# Designing a minibinder against TrmO

The target is tRNA (N6-threonylcarbamoyladenosine(37)-N6)-methyltransferase TrmO from Candidatus Lokiarchaeota archaeon.

Target sequence: MLHISNTDSHFSNSIVFDEIGYVKNNFKSPTDALELRKYESLLIIYPEFEEGLQKIEENEYLQILFNFHKESNSQLKDSTYNGKLRGIFSSRCCKRPNKIGLTTVKLLARDGRVLRVKGLDALDGSPVLDIKPLCGILDGKFDF

Starting binder: MSYEDYTGPEDPDLRILTLFFLFKNGDLSLAELNEAADAMAGNEDFRNLLESGDIDLQYVTDEERAELAAFVAYVRDEVRAARQ

A model of the two together, with the target as the first chain:
């Protein structure tokens, strides 16, 4: 069970997440996220969550929530893109309070509990927290 | 239905890698591994991949390469025995 906590929390409350699987690829240390998106990864889903994968292969694109498990630093401001300072929540930087990554990937194949995906910017061994289909009305062009 | 880049569940590279990681995790017993390998013994692409040993390494760390090679050799022998 993965325990994700805020290192700067003023409150003692924690939220506990069960990781549902992990990432396999050939990237073990921090690498440029845009470069990682060019490559494929496997998602190895644990057996207790297998039923949740029913019909997942009907979805060309998935959103993967994962943990930046090798990142220990947090900051509330980020200047890594073009030197422009912005709050961490206006950024995709991994140095964020709960280290949650969210990436849209292409589903290439499924063999039971193993998914082959392209575009994931997670390192080898990264815990998978959740998977959602890319939903046009929720994640695409909005018509409010 | 499928989309253009979906390779389906009949991908022999994915099948071997699935068996490898599930066995490595302890999610498959040796008996379950043998049964899964035997079920694929009639698949020509699967057999050809085992014989060549050219498994896609993009999902495998350098530390795992020797373990994967030994795993492939084991499955190859199991498949050979199943076909007689």
């Amino acid at each position: 069970m993965l325990h994700i906590s805020n290192t700067d929390s003023h409150f003692s409350n924690s939220i506990v997440f069960d990781e549902i699987g992990y990432v396999k690829n050939n990237f073990k240390s921090p690498t440029d996220a845009l470069e990682l998106r060019k490559y494929e990864s496997l998602l190895i889903i644990y057996p207790e969550f297998e039923e949740g994968l029913q019909k997942i292969e009907e979805n060309e694109y998935l959103q993967i929530l994962f943990n930046f498990h090798k990142e220990s630093n947090s900051q509330l401001k980020d200047s890594t893109y073009n030197g422009k300072l912005r709050g961490i929540f206006s950024s995709r930087c991994c140095k964020r309070p709960n280290k949650i990554g969210l990436t849209t990937v292409k589903l290439l194949a499924r063999d039971g509990r193993v998914l082959r995906v392209k575009g994931l910017d997670a390192l080898d061994g990264s815990p998978v927290l959740d998977i959602k289909p890319l939903c046009g009305i929720l994640d695409g062009k909005f018509d409010f | 239905m499928s989309y253009e880049d979906y390779t389906g569940p009949e991908d022999p590279d994915l099948r071997i890698l699935t068996l490898f990681f599930l066995f490595k995790n302890g999610d498959l017993s040796l008996a379950e591994l043998n049964e899964a390998a035997d079920a694929m013994a009639g698949n020509e692409d699967f057999r050809n991949l085992l014989e060549s040993g050219d498994i896609d390494l993009q999902y495998v760390t350098d530390e795992e390469r020797a373990e994967l090679a030994a795993f492939v050799a084991y499955v190859r022998d199991e498949v050979r025995a199943a076909r007689q």

All structures and outcomes here are computed predictions, and none has been confirmed by experiment.

## P9T/D27N/E64F

Q: The starting binder is the first template, the design a variant is built on and compared with. How does it take P9T/D27N/E64F, in the loops and helix 4?

A: The variant ranks far worse and has no reliable bound structure. It gives up two salt bridges, from D27 to target R113 and from E64 to target K24, while P9 only grazes target R110. The lost charges are plausible causes, but the three effects cannot be separated.

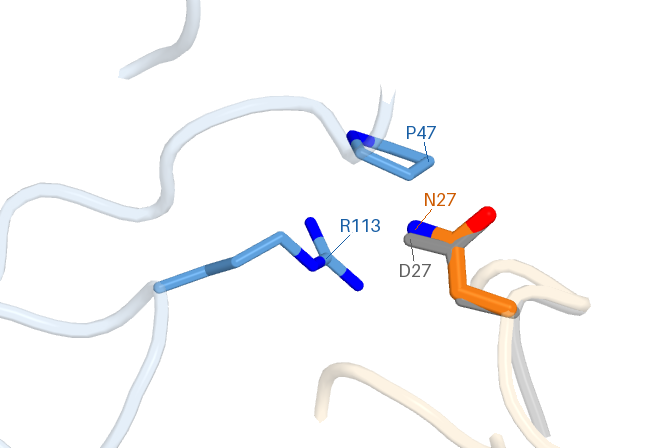
D27N overlaid on the template's pose, with the old side chain gray, the new one orange, and target P47 and R113 blue. In every panel, a dashed line is a polar contact in that particular model; the text follows the consensus of the predictions, so the two can differ.

## D5K/P9T/F21T

Q: What comes of D5K/P9T/F21T, in the opening loop and helix 1?

A: Predicted affinity decreases sharply. D5K removes a salt bridge to target K106, and T9 now rests against target D111. F21 covers target K24, L42 and I44, whereas the small threonine reaches only I44. Both charge reversal and poorer packing may contribute.

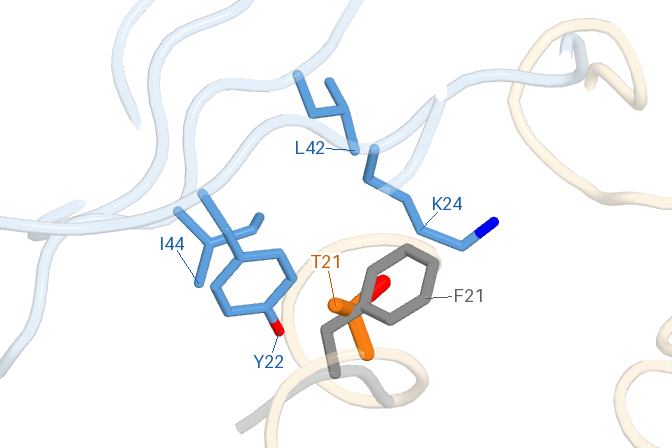
F21T with target Y22, K24, L42 and I44.

## R15A

Q: What does R15A do in helix 1?

A: It is expected to hurt greatly. Arginine lies against target D111 and forms a salt bridge with it, while alanine hardly reaches it. Binder Y3 also loses several contacts. The target's aspartate seems to need a polar partner here.

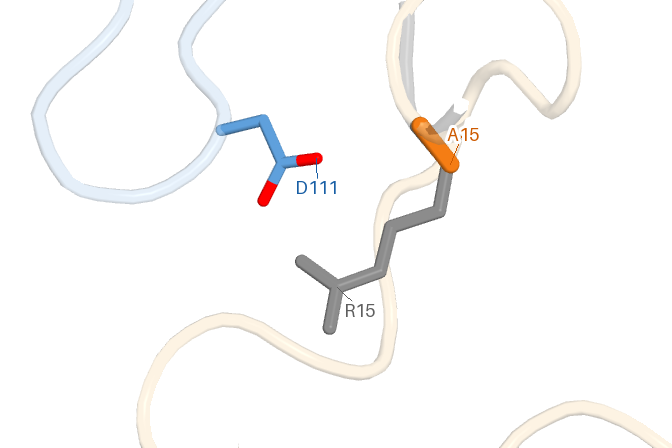
R15A beside target D111.

## L17F/F21D/Y59M

Q: How does L17F/F21D/Y59M, in helix 1 and the loop before helix 4, compare?

A: It ranks much worse, and its placement on the target is uncertain. In the template, all three residues touch target L42, and Y59 also hydrogen bonds to target E40 and R116. Putting a charged aspartate on this hydrophobic patch is probably costly, though any of the mutations could share the blame.

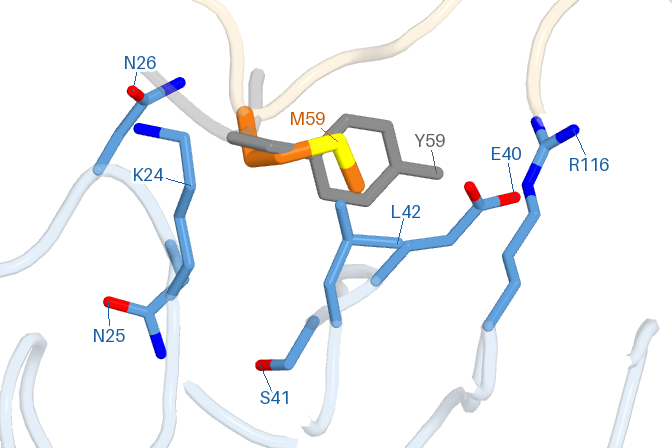
Y59M with target K24, E40, S41, L42 and R116.

## Y3R/L14A/L22M

Q: What follows from Y3R/L14A/L22M, near the N-terminus and along helix 1?

A: A large decrease in predicted affinity follows, with no dependable pose. The template's Y3 contacts target N59, E60 and L107, its L14 covers target A109 through D111, and its L22 leans on target R113. Shrinking L14 may leave a gap, but that mutation is not tested alone.

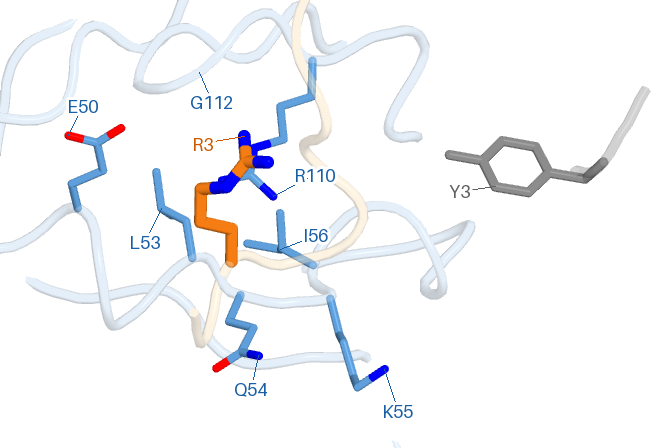
Y3R overlaid on the template's pose, with target residues including L53, Q54, K55 and R110.

## D27N

Q: What happens with the loop mutation D27N by itself?

A: The variant ranks worse. Asparagine still sits against target P47, but the salt bridge to target R113 gives way to a backbone hydrogen bond. Binder T18 also loses its hydrogen bond to target D111. Since aspartate and asparagine have nearly the same shape, the charge is probably what matters.

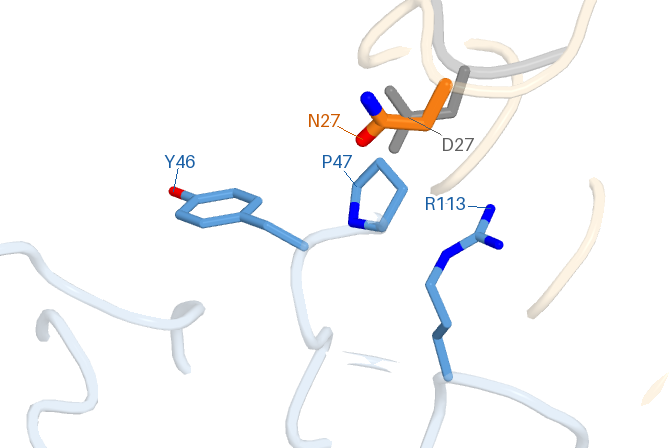
D27N with target Y46, P47 and R113.

## R15W

Q: Does R15W in helix 1 help or hurt?

A: It is expected to hurt badly, and the binder can no longer be placed with confidence. Tryptophan's rigid, bulky ring probably cannot fit where the flexible arginine meets target D111.

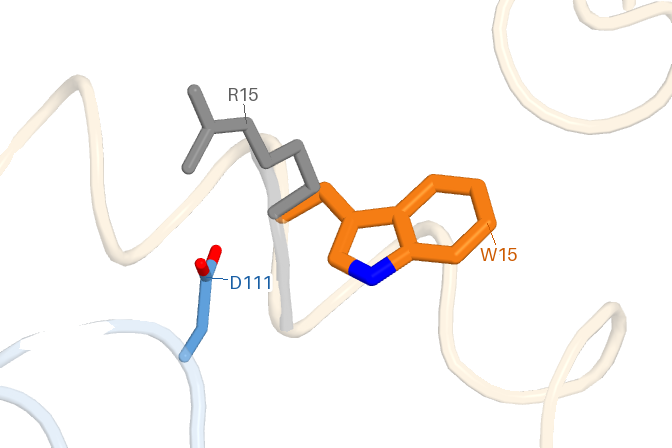
R15W beside target D111.

## L22E

Q: How does L22E, late in helix 1, fare?

A: Predicted affinity decreases steeply, and no trustworthy pose emerges. Leucine rests against target R113, so an acid might look like a natural partner. But arginine also has a hydrocarbon stem, and the result suggests that nonpolar packing counts for more here than charge pairing.

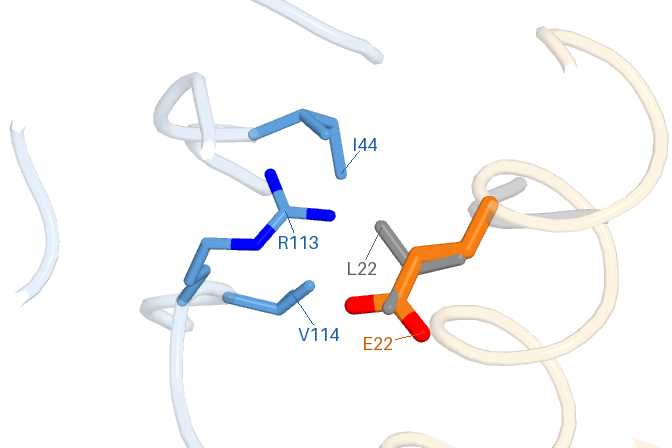
L22E overlaid on the template's pose, with target I44, R113 and V114.

## Y3L/D11Q/T18N

Q: Where does Y3L/D11Q/T18N, in the opening loop and helix 1, rank?

A: It ranks far worse. L3 keeps none of the tyrosine's steady contacts, and Q11 reduces a salt bridge with target R116 to a hydrogen bond. N18 still hydrogen bonds to target D111. Binder D5, Y6 and T7 lose polar contacts, so a loosened opening loop may outweigh gains such as binder D13's new salt bridge to target R116.

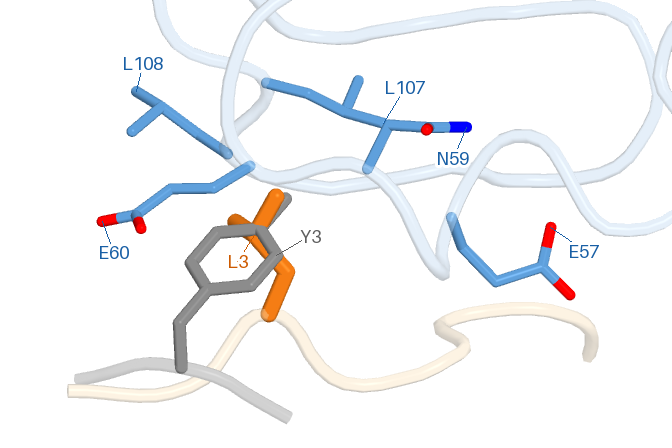
Y3L with target E57, N59, E60, L107 and L108.

## D11N/N25R/E64Y

Q: What is the effect of D11N/N25R/E64Y, spread across the opening loop and helices 1 and 4?

A: The combination is expected to hurt severely, leaving the bound structure unclear. It removes salt bridges to target R116 and K24 and replaces the asparagine that hydrogen bonds to target Y22. Each mutation makes the binder more positive, which probably suits this largely basic site poorly.

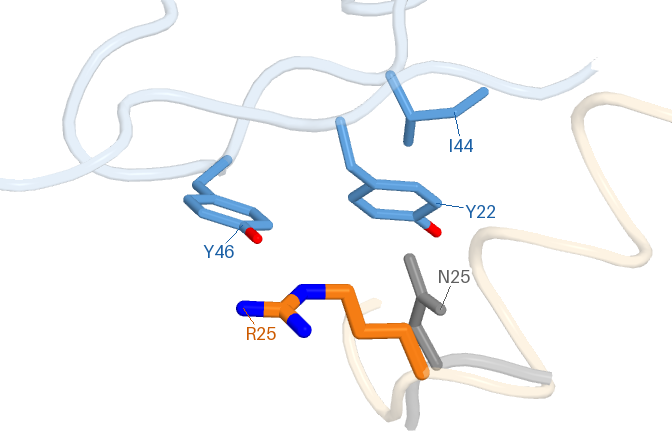
N25R with target Y22, I44 and Y46.

## Y59D

Q: What about Y59D, in the loop before helix 4?

A: The variant ranks much worse and finds no convincing pose. Tyrosine spreads over target E40, S41 and L42. Aspartate likely forfeits that packing and may be repelled by target E40.

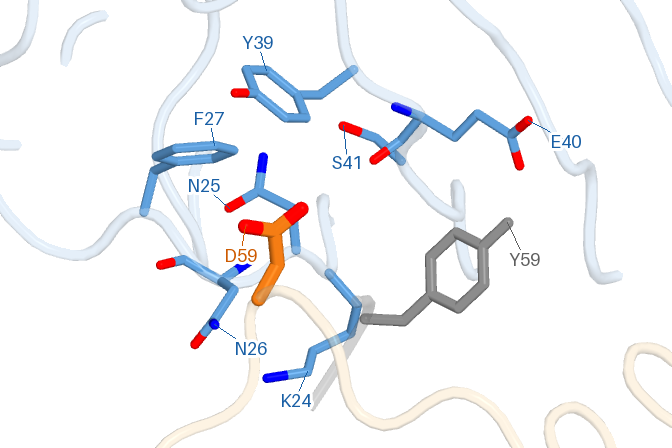
Y59D overlaid on the template's pose, with target residues including K24, N26, E40 and S41.

## Y6F

Q: What does removing a hydroxyl from the opening loop with Y6F do?

A: Predicted affinity stays about level, so the template is kept. Phenylalanine still meets target E57, but loses the packing with target L108 and A109 and the hydrogen bond to target R110's backbone. Binder Y3 sheds contacts too, suggesting that these particular interactions contribute little.

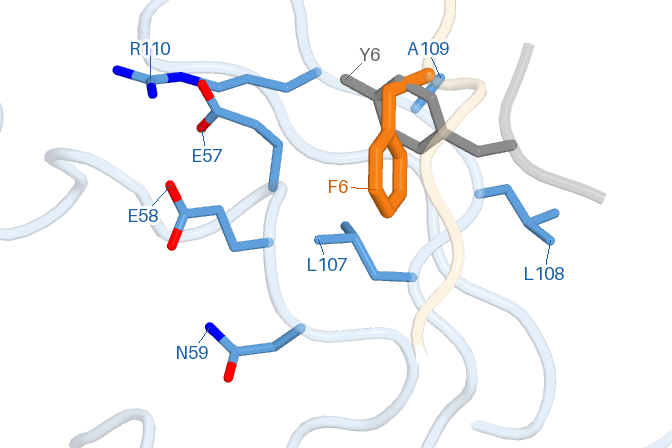
Y6F with target E57, L108, A109, R110 and their neighbours.

## Y59F

Q: And the same substitution in the loop before helix 4, Y59F?

A: This variant ranks better and becomes the template. The ring gives up hydrogen bonds to target E40 and R116, yet packs against target E40, S41, L42 and now R116. Binder L14 gains contact with R116 and binder D56 forms a salt bridge to it, while binder Y3, Y6 and T18 each lose a contact. The ring appears to do the main work, and removing its hydroxyl may free the target's arginine for other partners.

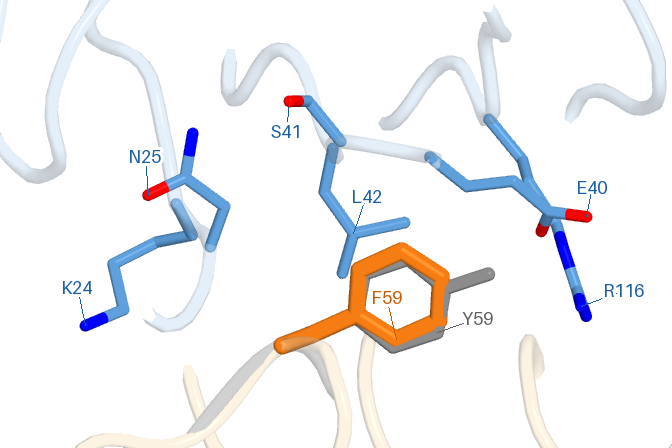
Y59F with target K24, N25, E40, S41, L42 and R116.

## E10K/K24R/E35A

Q: How does the new template respond to E10K/K24R/E35A, in the opening loop and helices 1 and 2?

A: The ranking hardly moves, and the mutations are not kept. None of these binder positions holds a steady contact with the target before or after, which fits the neutral result.

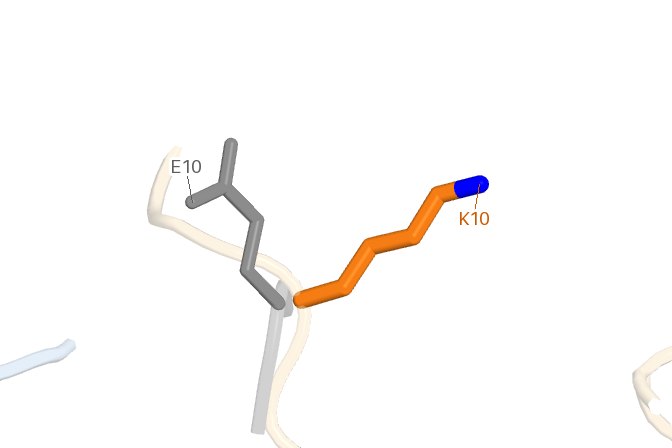
E10K, with no target residue near enough to be drawn.

## L22D

Q: What does L22D bring to helix 1?

A: It brings a large decrease in predicted affinity and an unreliable pose. Like glutamate, aspartate removes the leucine that lies against target R113. Acids of both lengths fare alike, strengthening the case for a nonpolar side chain.

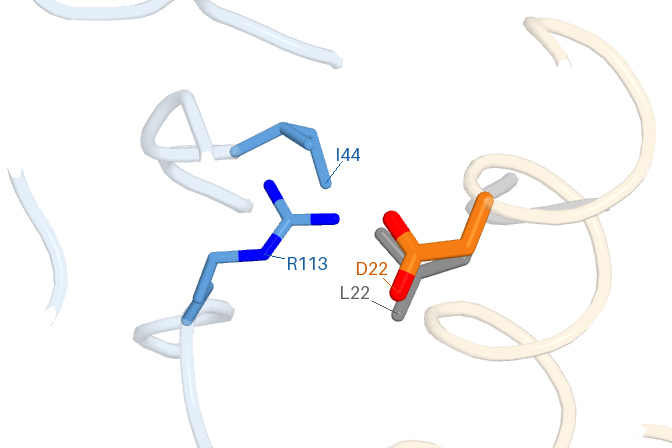
L22D overlaid on the template's pose, with target I44 and R113.

## E10K/K24R/N25D

Q: What happens with E10K/K24R/N25D, in the opening loop and at the end of helix 1?

A: Predicted affinity increases, and all three mutations enter the template. D25 keeps the hydrogen bond to target Y22 and also packs against it. Binder R24 only brushes target Y22 and K24, and K10 has no steady partner. Binder L17 regains contact with target L42, and binder T18 its hydrogen bond to target D111.

Because E10K/K24R is neutral alongside E35A, N25D is the likeliest source of the gain. A carboxylate may accept a stronger hydrogen bond from tyrosine and complement the site's positive charge.

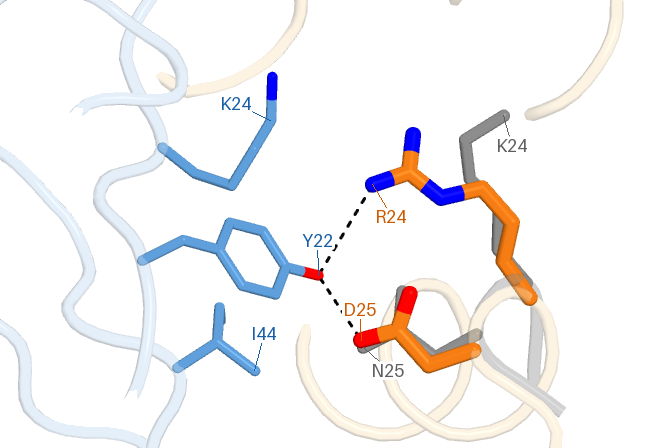
Binder mutations N25D and K24R with target Y22, K24 and I44.

## R15H

Q: How does R15H in helix 1 compare with this template?

A: It ranks about the same and is not adopted. Histidine stays against target D111, with a hydrogen bond replacing the salt bridge, while binder L17 loses touch with target L42. Taken with alanine and tryptophan on the earlier template, this suggests that a well-fitting polar partner is enough, even without a full charge.

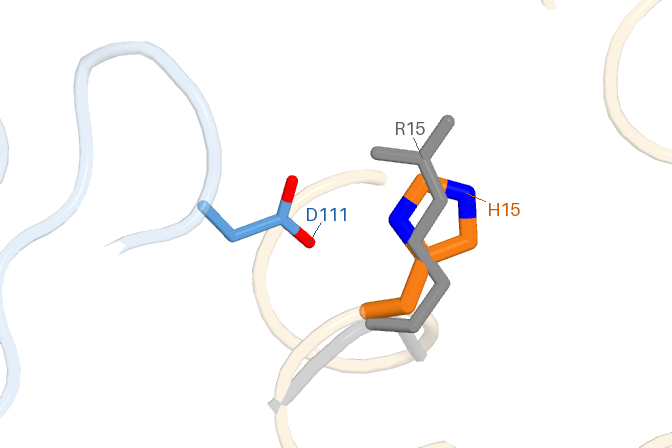
R15H beside target D111.

## L14F/F59Y/V60I

Q: What results from L14F/F59Y/V60I, in helix 1 and the loop before helix 4?

A: Predicted affinity is essentially unchanged, and the template stands. F14 extends leucine's reach to target L42, V114 and R116, Y59 again hydrogen bonds to target E40, and I60 remains peripheral. Meanwhile binder L17, T18 and L22 each lose a contact. Gains and losses may cancel, including any cost of restoring tyrosine.

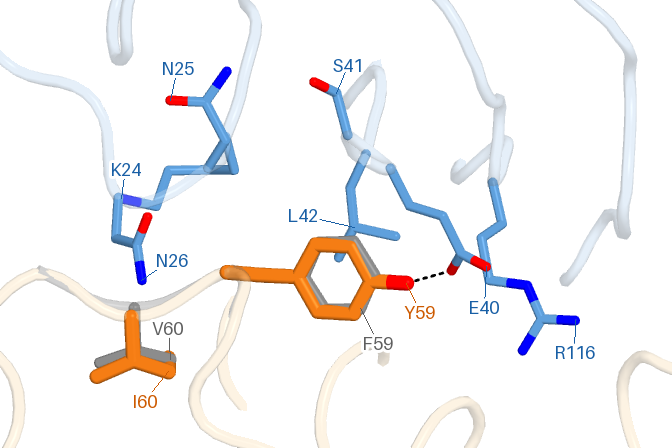
F59Y and V60I with target residues including N25, N26, E40, L42 and R116.

## L68F

Q: What does L68F do in helix 4?

A: It is expected neither to help nor to hurt, and is not carried forward. Neither side chain makes lasting contact with the target.

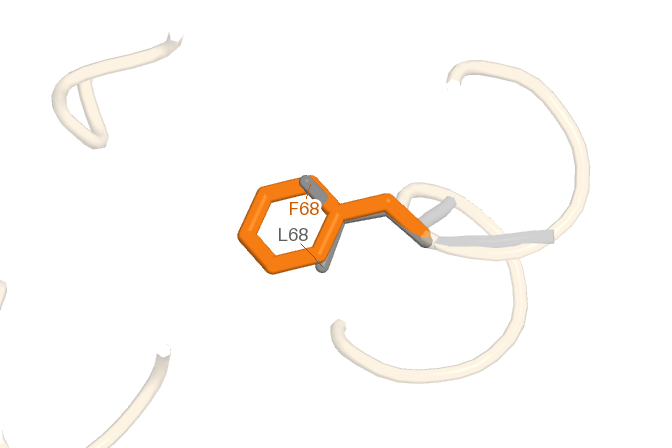
L68F, with no target residue near enough to be drawn.

## Y59F and E10K/K24R/N25D together

The best design carries these four mutations, ranks better than the start and has a confidently predicted interface.

Final binder: MSYEDYTGPKDPDLRILTLFFLFRDGDLSLAELNEAADAMAGNEDFRNLLESGDIDLQFVTDEERAELAAFVAYVRDEVRAARQ

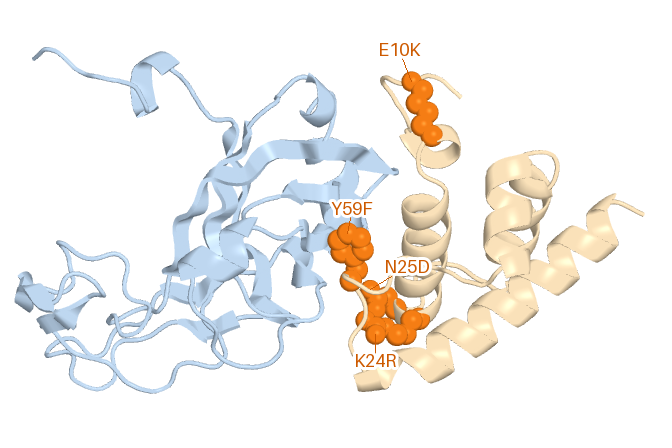
The final complex, with the target pale blue, the binder pale orange and the mutated side chains as orange spheres.

## What this target wants

The predictions favor a nonpolar face on binder helix 1, with L14 against target A109 through D111, L17 and F21 over target L42, and L22 against target R113. They also favor an aromatic ring at binder position 59, over target E40 through L42, where phenylalanine outranks tyrosine as a single mutation.

Around this core, they favor acids: binder D27 facing target R113 and, probably, binder D25 facing target Y22. Binder D11 and D56 pair with target R116, and binder E64 with target K24, though none is tested alone. Target D111 is best served by polar partners, binder T18 and either arginine or histidine at position 15.

The predictions argue against acids at binder positions 22 and 59, alanine or tryptophan at 15, and neutralizing D27. With less certainty, they also discourage shrinking L14 or F21 and removing the other acids that ring the core.